# Designing a nanobody against a fungal stress-response barrel protein

How does a binder grip a surface where a few greasy side chains lie among many charged ones? That was the problem on the stress-response A/B barrel domain-containing protein from Serpula lacrymans var. lacrymans. The site spanned a helix, a loop and a strand, mixing leucine and valine with lysine, arginine and glutamate. Covering hydrophobic groups is generally favorable, but taking water away from a neighboring charge is costly unless that charge finds a partner.

Target sequence: MTIHHIVLYKLLPEATEENLESIKNEVRLLGVKIPQIKEVKVGHSIFNPLGQGFDDGVIFVFDNEDDLNAYRVHEAHISYQQFSGPYLKDKLIFDIEVDD

Starting nanobody: QVQLQESGGGLVQAGGSLRLSCAASGTIISSDIMGWYRQAPGKERELVAGIISSGSSVYADSVKGRFTISRDNAKNTVYLQMNSLKPEDTAVYYCAVWRSRGGSYSRNPSYWGQGTQVTVSS

A model of the two together, with the target as the first chain:
């Protein structure tokens, strides 16, 4: 059983592809820094007419909910939010438990 | 297949500096993260620092402000500049690479070096 923490974001109009790639690089580095993160999944969005205007997203994988909760309060995660926030118009978080 | 070779370890007095290098043979891609772990006697292996090709980096709290990680993408080489060394920095330092599989990065590195000893005397 793992938790898949799905984060979708809408970028502000002034955010560039370079800004988006910088955000994704910071996510990749969170996976190295925060031991509670089992895995990060980072790719590029593809067009979806049902995408509701979200520009891209990332997935964090945790072994359990306690690890997700530790991640939420981790200083590196908080610093990442401060780094990324100026580029984001909105975000959606959706967590699912997967039997694996 | 990636092979990692560390160099630059040695004996240094407290307050001193060392620079570690790790050269990768084989292919390193831009999305690979390169970095360093260390293991002190009787302790678990711990992260020291990691860096991606853009230069973005992370550090363990215990080394932040004293150590600087850098990367030469053309040479597939990662460096660790260690300043203001303390006896508690004594450890075997391991080079590591995190490689994505299908866009996914595991918290565990994909490749490890053999390690280089750093000893800091008081």
């Amino acid at each position: 059983m793992t938790i898949h923490h799905i984060v979708l974001y809408k970028l502000l109009p002034e955010a560039t592809e370079e800004n988006l790639e910088s955000i994704k690089n910071e996510v990749r580095l969170l996976g190295v820094k925060i031991p509670q993160i089992k895995e990060v999944k980072v790719g590029h969005s593809i067009f979806n007419p049902l995408g509701q205007g979200f520009d891209d997203g990332v997935i964090f994988v945790f072994d359990n909910e306690d690890d997700l909760n530790a991640y939420r309060v981790h200083e590196a995660h908080i610093s990442y939010q401060q780094f990324s926030g100026p580029y984001l118009k909105d975000k959606l978080i959706f967590d699912i438990e997967v039997d694996d | 297949q990636v092979q990692l070779q560390e160099s630059g370890g040695g004996l240094v007095q407290a307050g001193g500096s060392l620079r570690l290098s790790c050269a990768a043979s084989g292919t390193i891609i831009s999305s690979d993260i390169m970095g360093w772990y260390r293991q002190a006697p009787g302790k678990e292996r711990e992260l020291v620092a990691g860096i991606i090709s853009s230069g973005s980096s992370v550090y363990a709290d215990s080394v932040k402000g004293r150590f600087t990680i850098s990367r030469d993408n053309a040479k597939n080489t990662v460096y660790l500049q260690m300043n203001s060394l303390k006896p508690e920095d004594t450890a075997v330092y391991y080079c590591a690479v995190w490689r994505s599989r299908g866009g996914s990065y595991s918290r565990n590195p994909s490749y490890w070096g053999q390690g280089t000893q750093v000893t800091v005397s008081s």

Residues are numbered sequentially along each chain, without an antibody numbering scheme. Every structure, and every verdict on whether binding rose, fell or held, came from computation rather than measurement.

In the starting model, the nanobody's first two binding loops, CDR1 and CDR2, met the target helix from Asn25 to Lys33. The third, CDR3, followed the target strand from Lys38 to Val42. A script chose the mutations, making each variant from the best design so far, called the parent.

Variant 1. Ser56Ile + Trp98Met was predicted to be strongly deleterious. In the parent, Ser56 in CDR2 grazed the target's Glu26 and Leu29, while Trp98 in CDR3 rested against target Val32. The variant could not be placed reliably on the target. Losing the broad tryptophan ring may have uncovered that valine, though the isoleucine could also have been responsible.

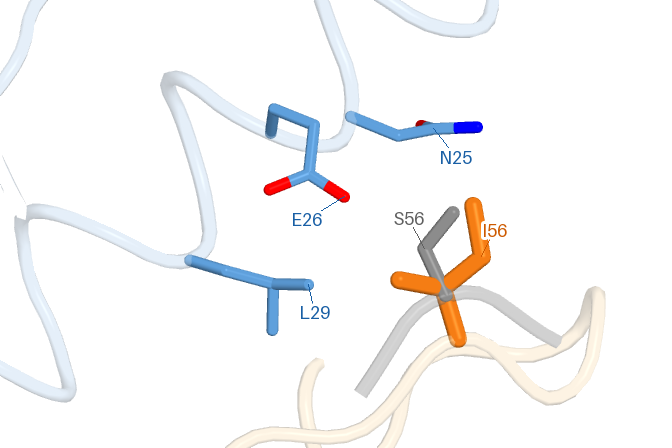
Ser56Ile near target Asn25, Glu26 and Leu29, with the old side chain gray, the new one orange and target residues blue. Here and below, any dashes link polar atoms that lie close in one sampled model; some don't hold up in repeat predictions, and the text doesn't count them.

Variant 2. With Ile33Glu + Tyr59Trp, predicted affinity fell sharply. Binder Ile33 in CDR1 had nestled against target Arg28, Leu29 and Val32, and Tyr59 in CDR2 had made a backbone hydrogen bond to target Lys33. No dependable binding geometry emerged. Burying a carboxylate beside leucine and valine plausibly cost more than the nearby arginine could repay.

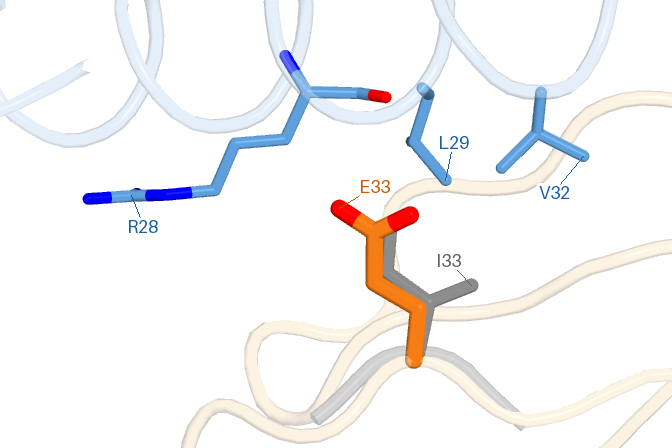
Ile33Glu overlaid on the parent's pose, with target Arg28, Leu29 and Val32.

Variant 3. Gly50Phe + Val58Leu sent computed binding far down. Both positions lay in CDR2, where Gly50 had just reached target Leu29 and Val58 had pressed against target Leu29 and Lys33. The new complex was too uncertain to interpret, but two larger residues may have crowded the helix.

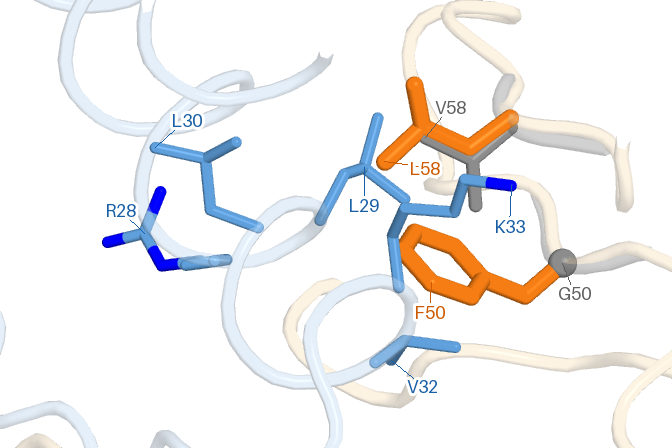
Gly50Phe + Val58Leu on the parent's pose, with target Arg28, Leu29, Val32 and Lys33.

Variant 4. Ile52Thr + Ser106Phe lowered predicted affinity. At position 52 in CDR2, threonine kept contact with target Asn25 but traded Arg28 for Leu29. In CDR3, Phe106 leaned on target Glu39, which serine had only brushed. Elsewhere, hydrogen bonds to target Glu26 and Lys41 appeared, while binder Tyr105 lost its packing against target Val40. The added polar contacts apparently did not make up for the altered packing.

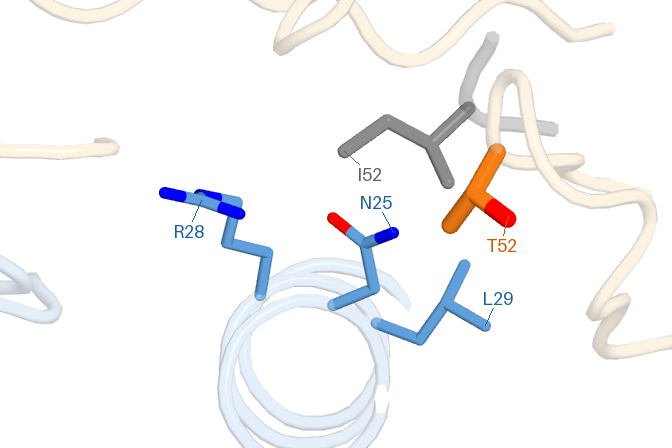
Ile52Thr beside target Asn25, Arg28 and Leu29.

Variant 5. For Ser57Phe + Gly103Pro, the prediction was a large loss of binding. Ser57 in CDR2 had hardly met target Leu29, but Gly103 in CDR3 had shared a main-chain hydrogen bond with target Val42. Although the variant's position was unresolved, proline was a reasonable suspect, since it lacks an amide hydrogen and restricts the backbone in ways that hinder strand pairing.

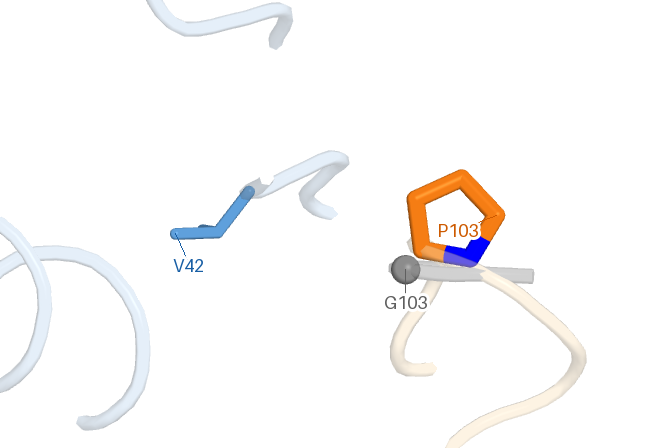
Gly103Pro beside target Val42.

Variant 6. Gly50Lys + Arg107Tyr was computed to be highly deleterious, and gave no trustworthy complex. Arg107 in CDR3 had formed a salt bridge with target Asp63, hydrogen-bonded to the backbones of Pro35 and Lys38, and lain against Ile37 and Lys38. Tyrosine could not supply that charge. Lysine at binder position 50 may also have been too bulky and polar beside target Leu29.

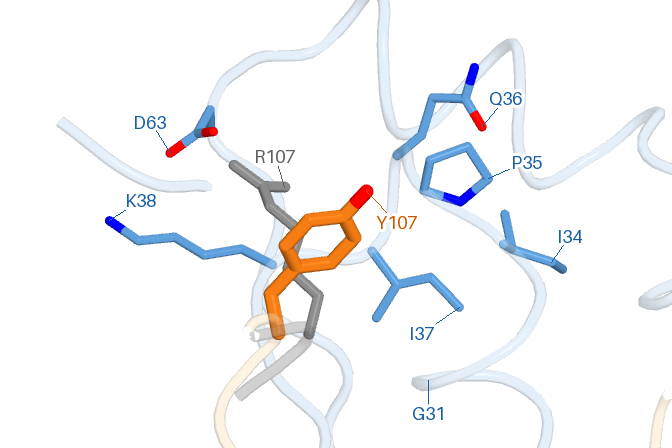
Arg107Tyr on the parent's pose, with target Pro35, Ile37, Lys38 and Asp63.

Variant 7. Ile52Asn + Arg107Gln caused a steep fall in predicted affinity. With no reliable model of the new interface, the reasons could only be inferred. Glutamine could still donate hydrogen bonds but could not form the salt bridge to target Asp63, and asparagine offered less nonpolar surface where isoleucine had met target Asn25 and Arg28.

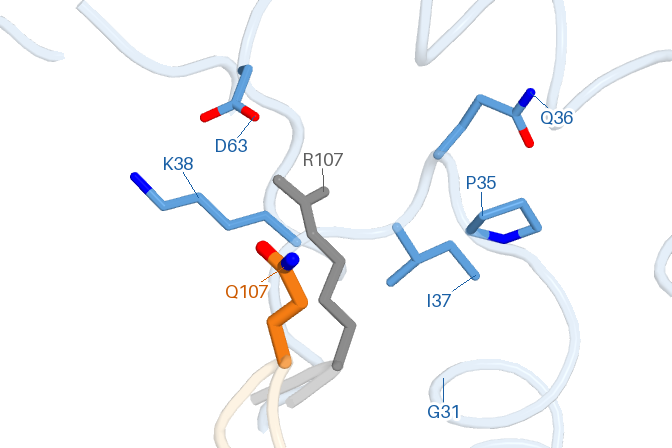
Arg107Gln on the parent's pose, near target Pro35, Ile37, Lys38 and Asp63.

Variant 8. Ile29Ser + Ser57Ala was predicted to be beneficial and became the parent. Binder position 29 in CDR1 had no persistent target contact before or after, and position 57 still only skimmed target Leu29. Binder Tyr105 gained a hydrogen bond to target Arg28, but Ser54 lost its bond to target Asn25, and Ile52 and Ser104 lost some packing. These contacts did not clearly explain the gain.

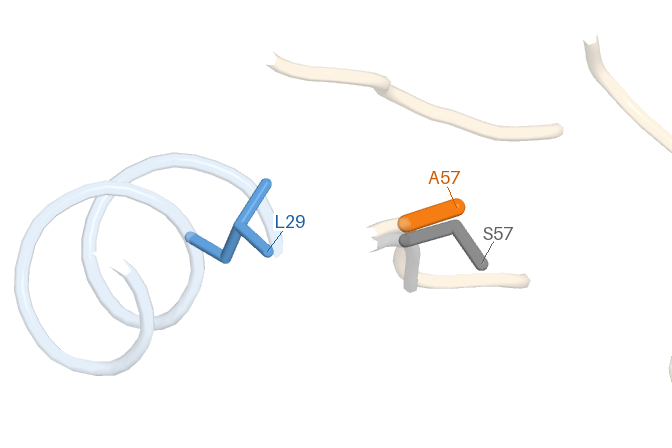
Ser57Ala beside target Leu29.

Variant 9. With Ile52Tyr + Tyr105Glu, computed binding dropped far below the new parent's. Tyr105 in CDR3 had packed against and hydrogen-bonded to target Arg28 and Val40, bonding to the latter through the backbone. The variant found no convincing placement. Glutamate probably could not replace the ring's packing, and tyrosine may have been too large where Ile52 had touched target Asn25 and Leu29.

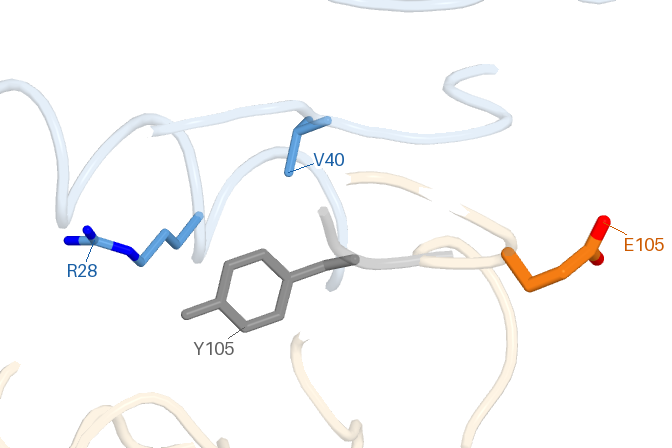
Tyr105Glu on the parent's pose, with target Arg28 and Val40.

Variant 10. Ser56Arg + Val58Thr raised predicted affinity, and both mutations were carried forward. Where Ser56 had merely grazed target Leu29, arginine formed a salt bridge with target Glu26. Threonine, close to valine in shape, kept the contacts with target Leu29, Val32 and Lys33. The new charge pair was an appealing explanation, although neither mutation was tested alone.

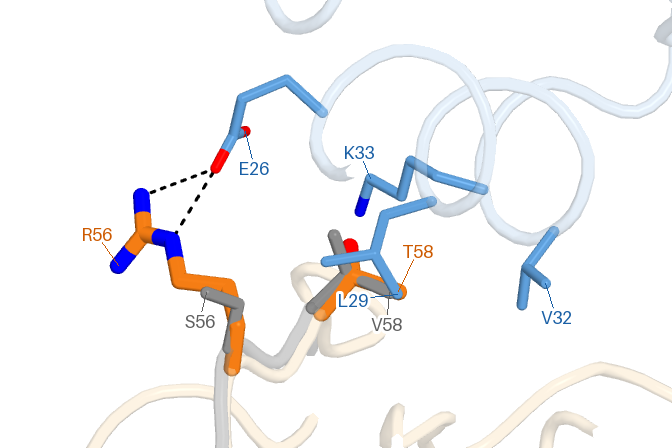
Ser56Arg + Val58Thr with target Glu26, Leu29, Val32 and Lys33.

Variant 11. Ser104Asp + Ser106Tyr was strongly deleterious in the prediction. Ser104 in CDR3 had hydrogen-bonded to target Glu39, whereas Asp104 made a main-chain bond to target Val40. Tyr106 settled against target Arg28, Gly31, Val32 and Val40, and binder Tyr105 lost its hold on that arginine. The loop seemed to have slipped, perhaps pushed by repulsion between the acids or drawn along by the new ring.

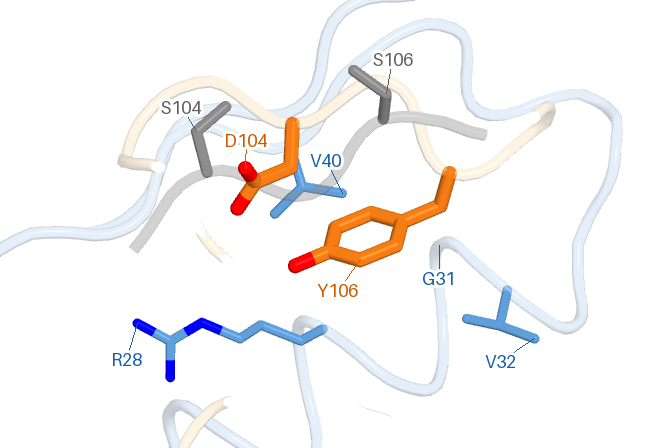
Ser104Asp + Ser106Tyr with target Arg28, Gly31, Val32 and Val40, the parent overlaid on the variant's pose.

Variant 12. Computed binding went down with Ser106Asn + Arg107Lys. Asn106 stayed as marginal to target Lys38 and Glu39 as serine had been. Lys107 preserved arginine's packing and hydrogen bonds but lost the salt bridge to target Asp63. This suggested that arginine's reach and forked tip mattered beyond its charge, though an effect of the asparagine could not be excluded.

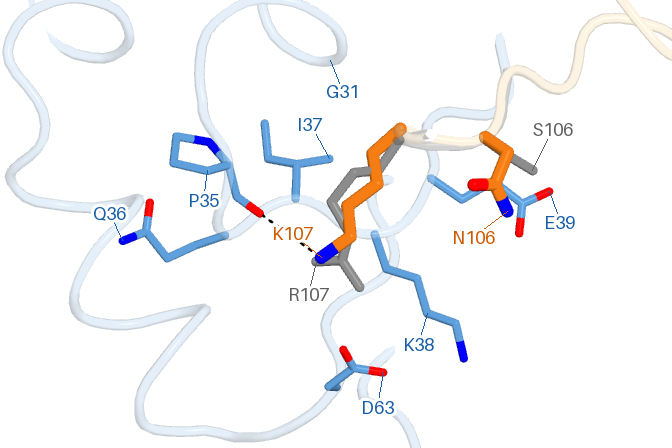
Ser106Asn + Arg107Lys with target Pro35, Lys38, Glu39 and Asp63.

Variant 13. Ser104Tyr + Ser106Arg cut predicted affinity severely and left the binding geometry in doubt. The parent's serines had sat by the target strand, Ser104 bonding to its Glu39 and Ser106 lightly touching its Lys38 and Glu39. Two bulky replacements may have kept the backbones from approaching closely enough to pair.

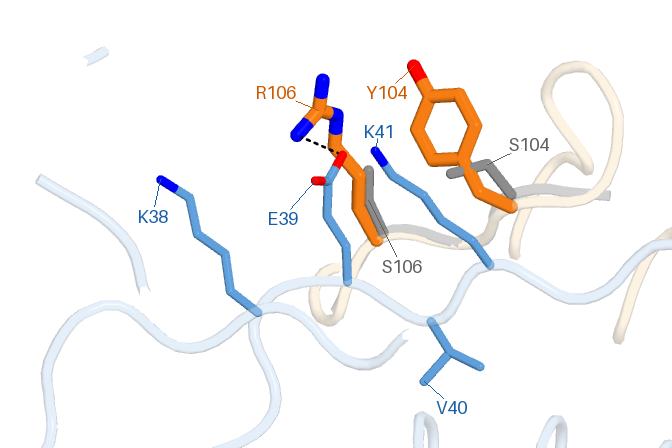
Ser104Tyr + Ser106Arg along target Lys38, Glu39, Val40 and Lys41.

Variant 14. Arg56Asn + Gly103Tyr brought a large decline in computed binding. Tyr103 kept the main-chain bond to target Val42 and added packing against Val42, Gly43 and His44. Asn56, however, only brushed the helix, and the salt bridge to target Glu26 was gone. Either the extra packing could not offset that loss, or the tyrosine carried a cost of its own.

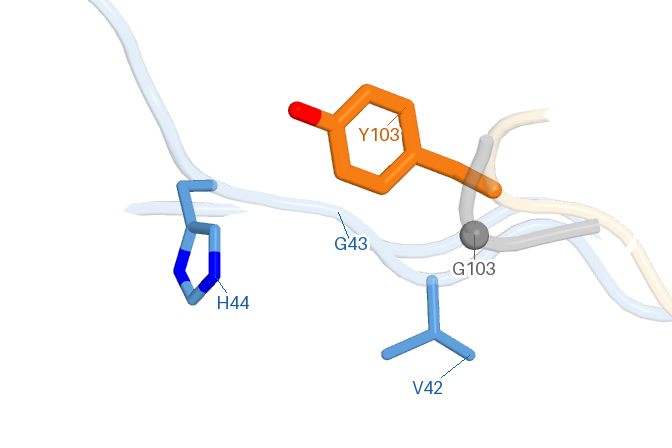
Gly103Tyr beside target Val42, Gly43 and His44.

Variant 15. Predicted affinity plunged with Tyr105Arg + Arg107Phe, and no credible complex was obtained. In the parent's arrangement, Arg105 would have put a positive charge where the ring had lain against target Arg28, while Phe107 would have left target Asp63 without its partner. Both changes plausibly worked against the local charge pattern.

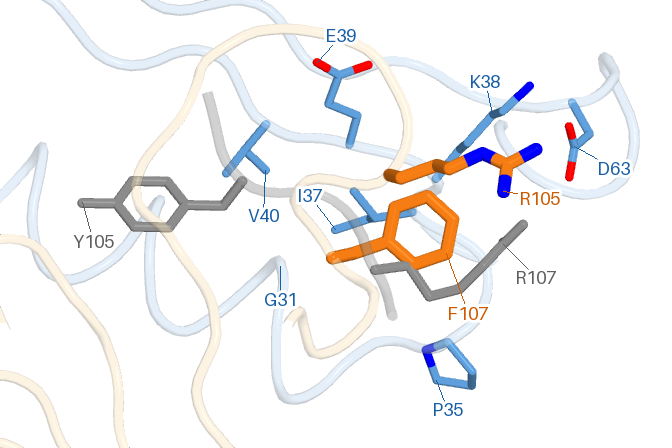
Tyr105Arg + Arg107Phe on the parent's pose, with target Pro35, Lys38, Val40 and Asp63.

Variant 16. Tyr59Met + Tyr105Asn was predicted to be very deleterious. Met59 retained the backbone hydrogen bond to target Lys33, but Asn105 held none of tyrosine's contacts with target Arg28 and Val40. Despite some new packing on the helix, binder Gly103 lost its bond to target Val42, and binder Asp61 its salt bridge to target Lys33. The ring at 105 may therefore have helped seat the wider interface.

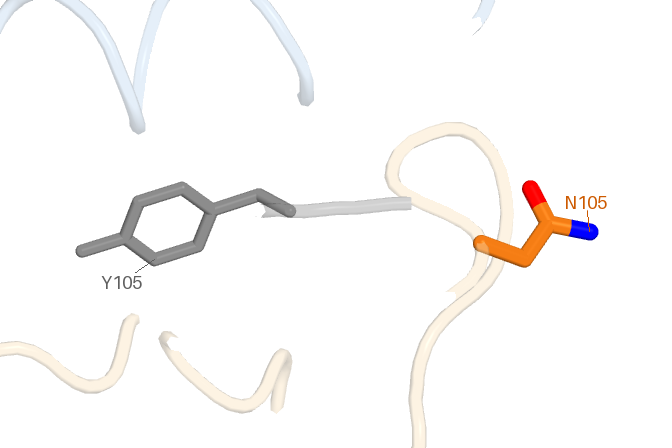
Tyr105Asn, with the parent overlaid on the variant's pose.

Variant 17. Thr58Lys + Tyr59Thr greatly reduced computed binding. Thr58 had fitted against target Leu29, Val32 and Lys33, and Tyr59 had made its backbone bond to that same lysine. The new contacts could not be established, but a long cationic side chain seemed poorly suited to a hydrophobic patch bordered by another positive charge.

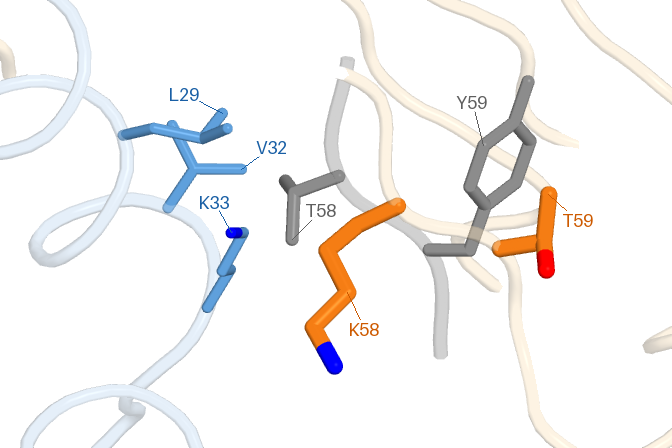
Thr58Lys + Tyr59Thr with target Leu29, Val32 and Lys33.

Variant 18. With Ser31Asp + Ile52Leu, predicted affinity rose, making this the next parent. Leu52 kept isoleucine's contacts with target Asn25 and Leu29 and added Arg28. That arginine in turn lost its packing with binder Ile33 and its hydrogen bond with Tyr105. Binder position 31 in CDR1 made no lasting contact in either form. Leucine's branching may have fitted the helix better, though aspartate could have helped indirectly.

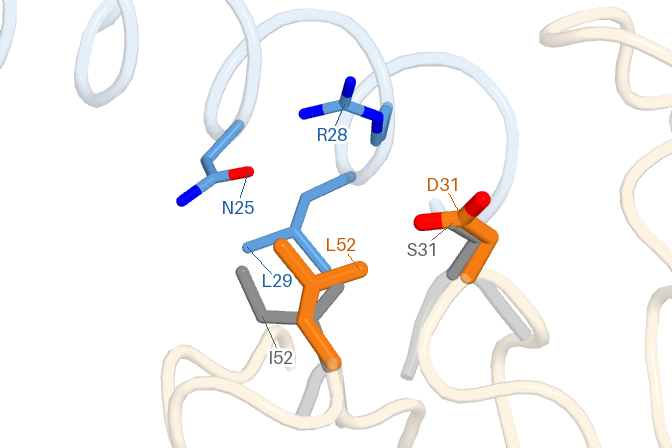
Ser31Asp + Ile52Leu with target Asn25, Arg28 and Leu29.

Variant 19. Leu52Pro + Ser104Phe drove computed binding steeply down, with no well-defined complex. Proline probably disturbed CDR2 where leucine had covered target Asn25, Arg28 and Leu29. Phenylalanine also lacked a hydroxyl to replace serine's hydrogen bond to target Glu39.

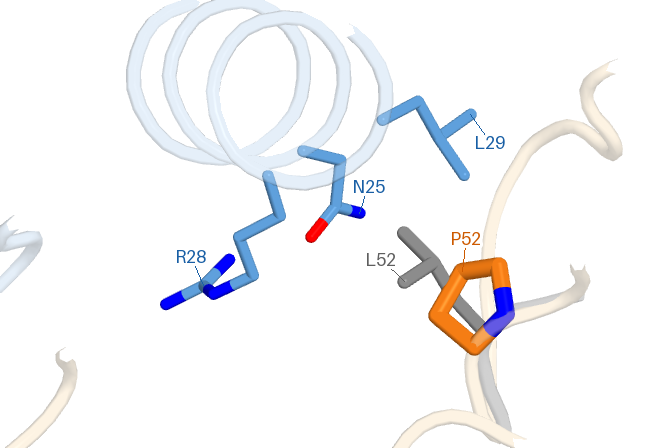
Leu52Pro on the parent's pose, with target Asn25, Arg28 and Leu29.

The best design was variant 18, which carried Ile29Ser + Ser31Asp + Ile52Leu + Ser56Arg + Ser57Ala + Val58Thr. Its predicted binding was far better than that of the starting nanobody, and its interface was modelled with confidence.

Final sequence: QVQLQESGGGLVQAGGSLRLSCAASGTISSDDIMGWYRQAPGKERELVAGILSSGRATYADSVKGRFTISRDNAKNTVYLQMNSLKPEDTAVYYCAVWRSRGGSYSRNPSYWGQGTQVTVSS

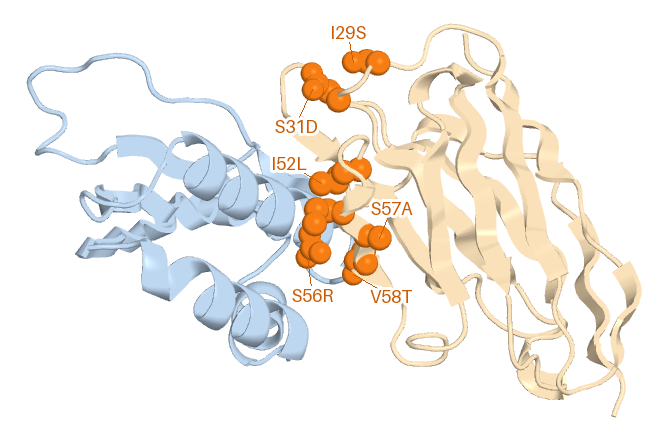
The final complex, with the target pale blue, the binder pale orange and side chains that differ from the start as orange spheres.

What did this target want from a binder? Mutations always came in pairs, so preferences at single positions remained inferences. Against the target helix, the predictions favored a close-fitting, mostly nonpolar surface. Binder Ile33, Leu47, Thr58 and Trp98 gathered around target Val32, while binder Leu52 and Thr58 covered target Leu29. A medium aliphatic side chain suited position 52, and a compact branched one suited 58. Around this patch, the best model paired binder Arg56 with target Glu26, binder Asp61 with target Lys33, and binder Arg107 with target Asp63.

Along the target strand, the predictions favored backbone pairing through binder Gly103, Tyr105 and Arg107, with an aromatic ring at 105 and small serines at 104 and 106. They disfavored variants that put charge at binder position 33, 58 or 105, bulk at 50, 104 or 106, or proline at 52 or 103. They also favored keeping arginine at both 56 and 107, and at 107 even the variant with lysine fell short.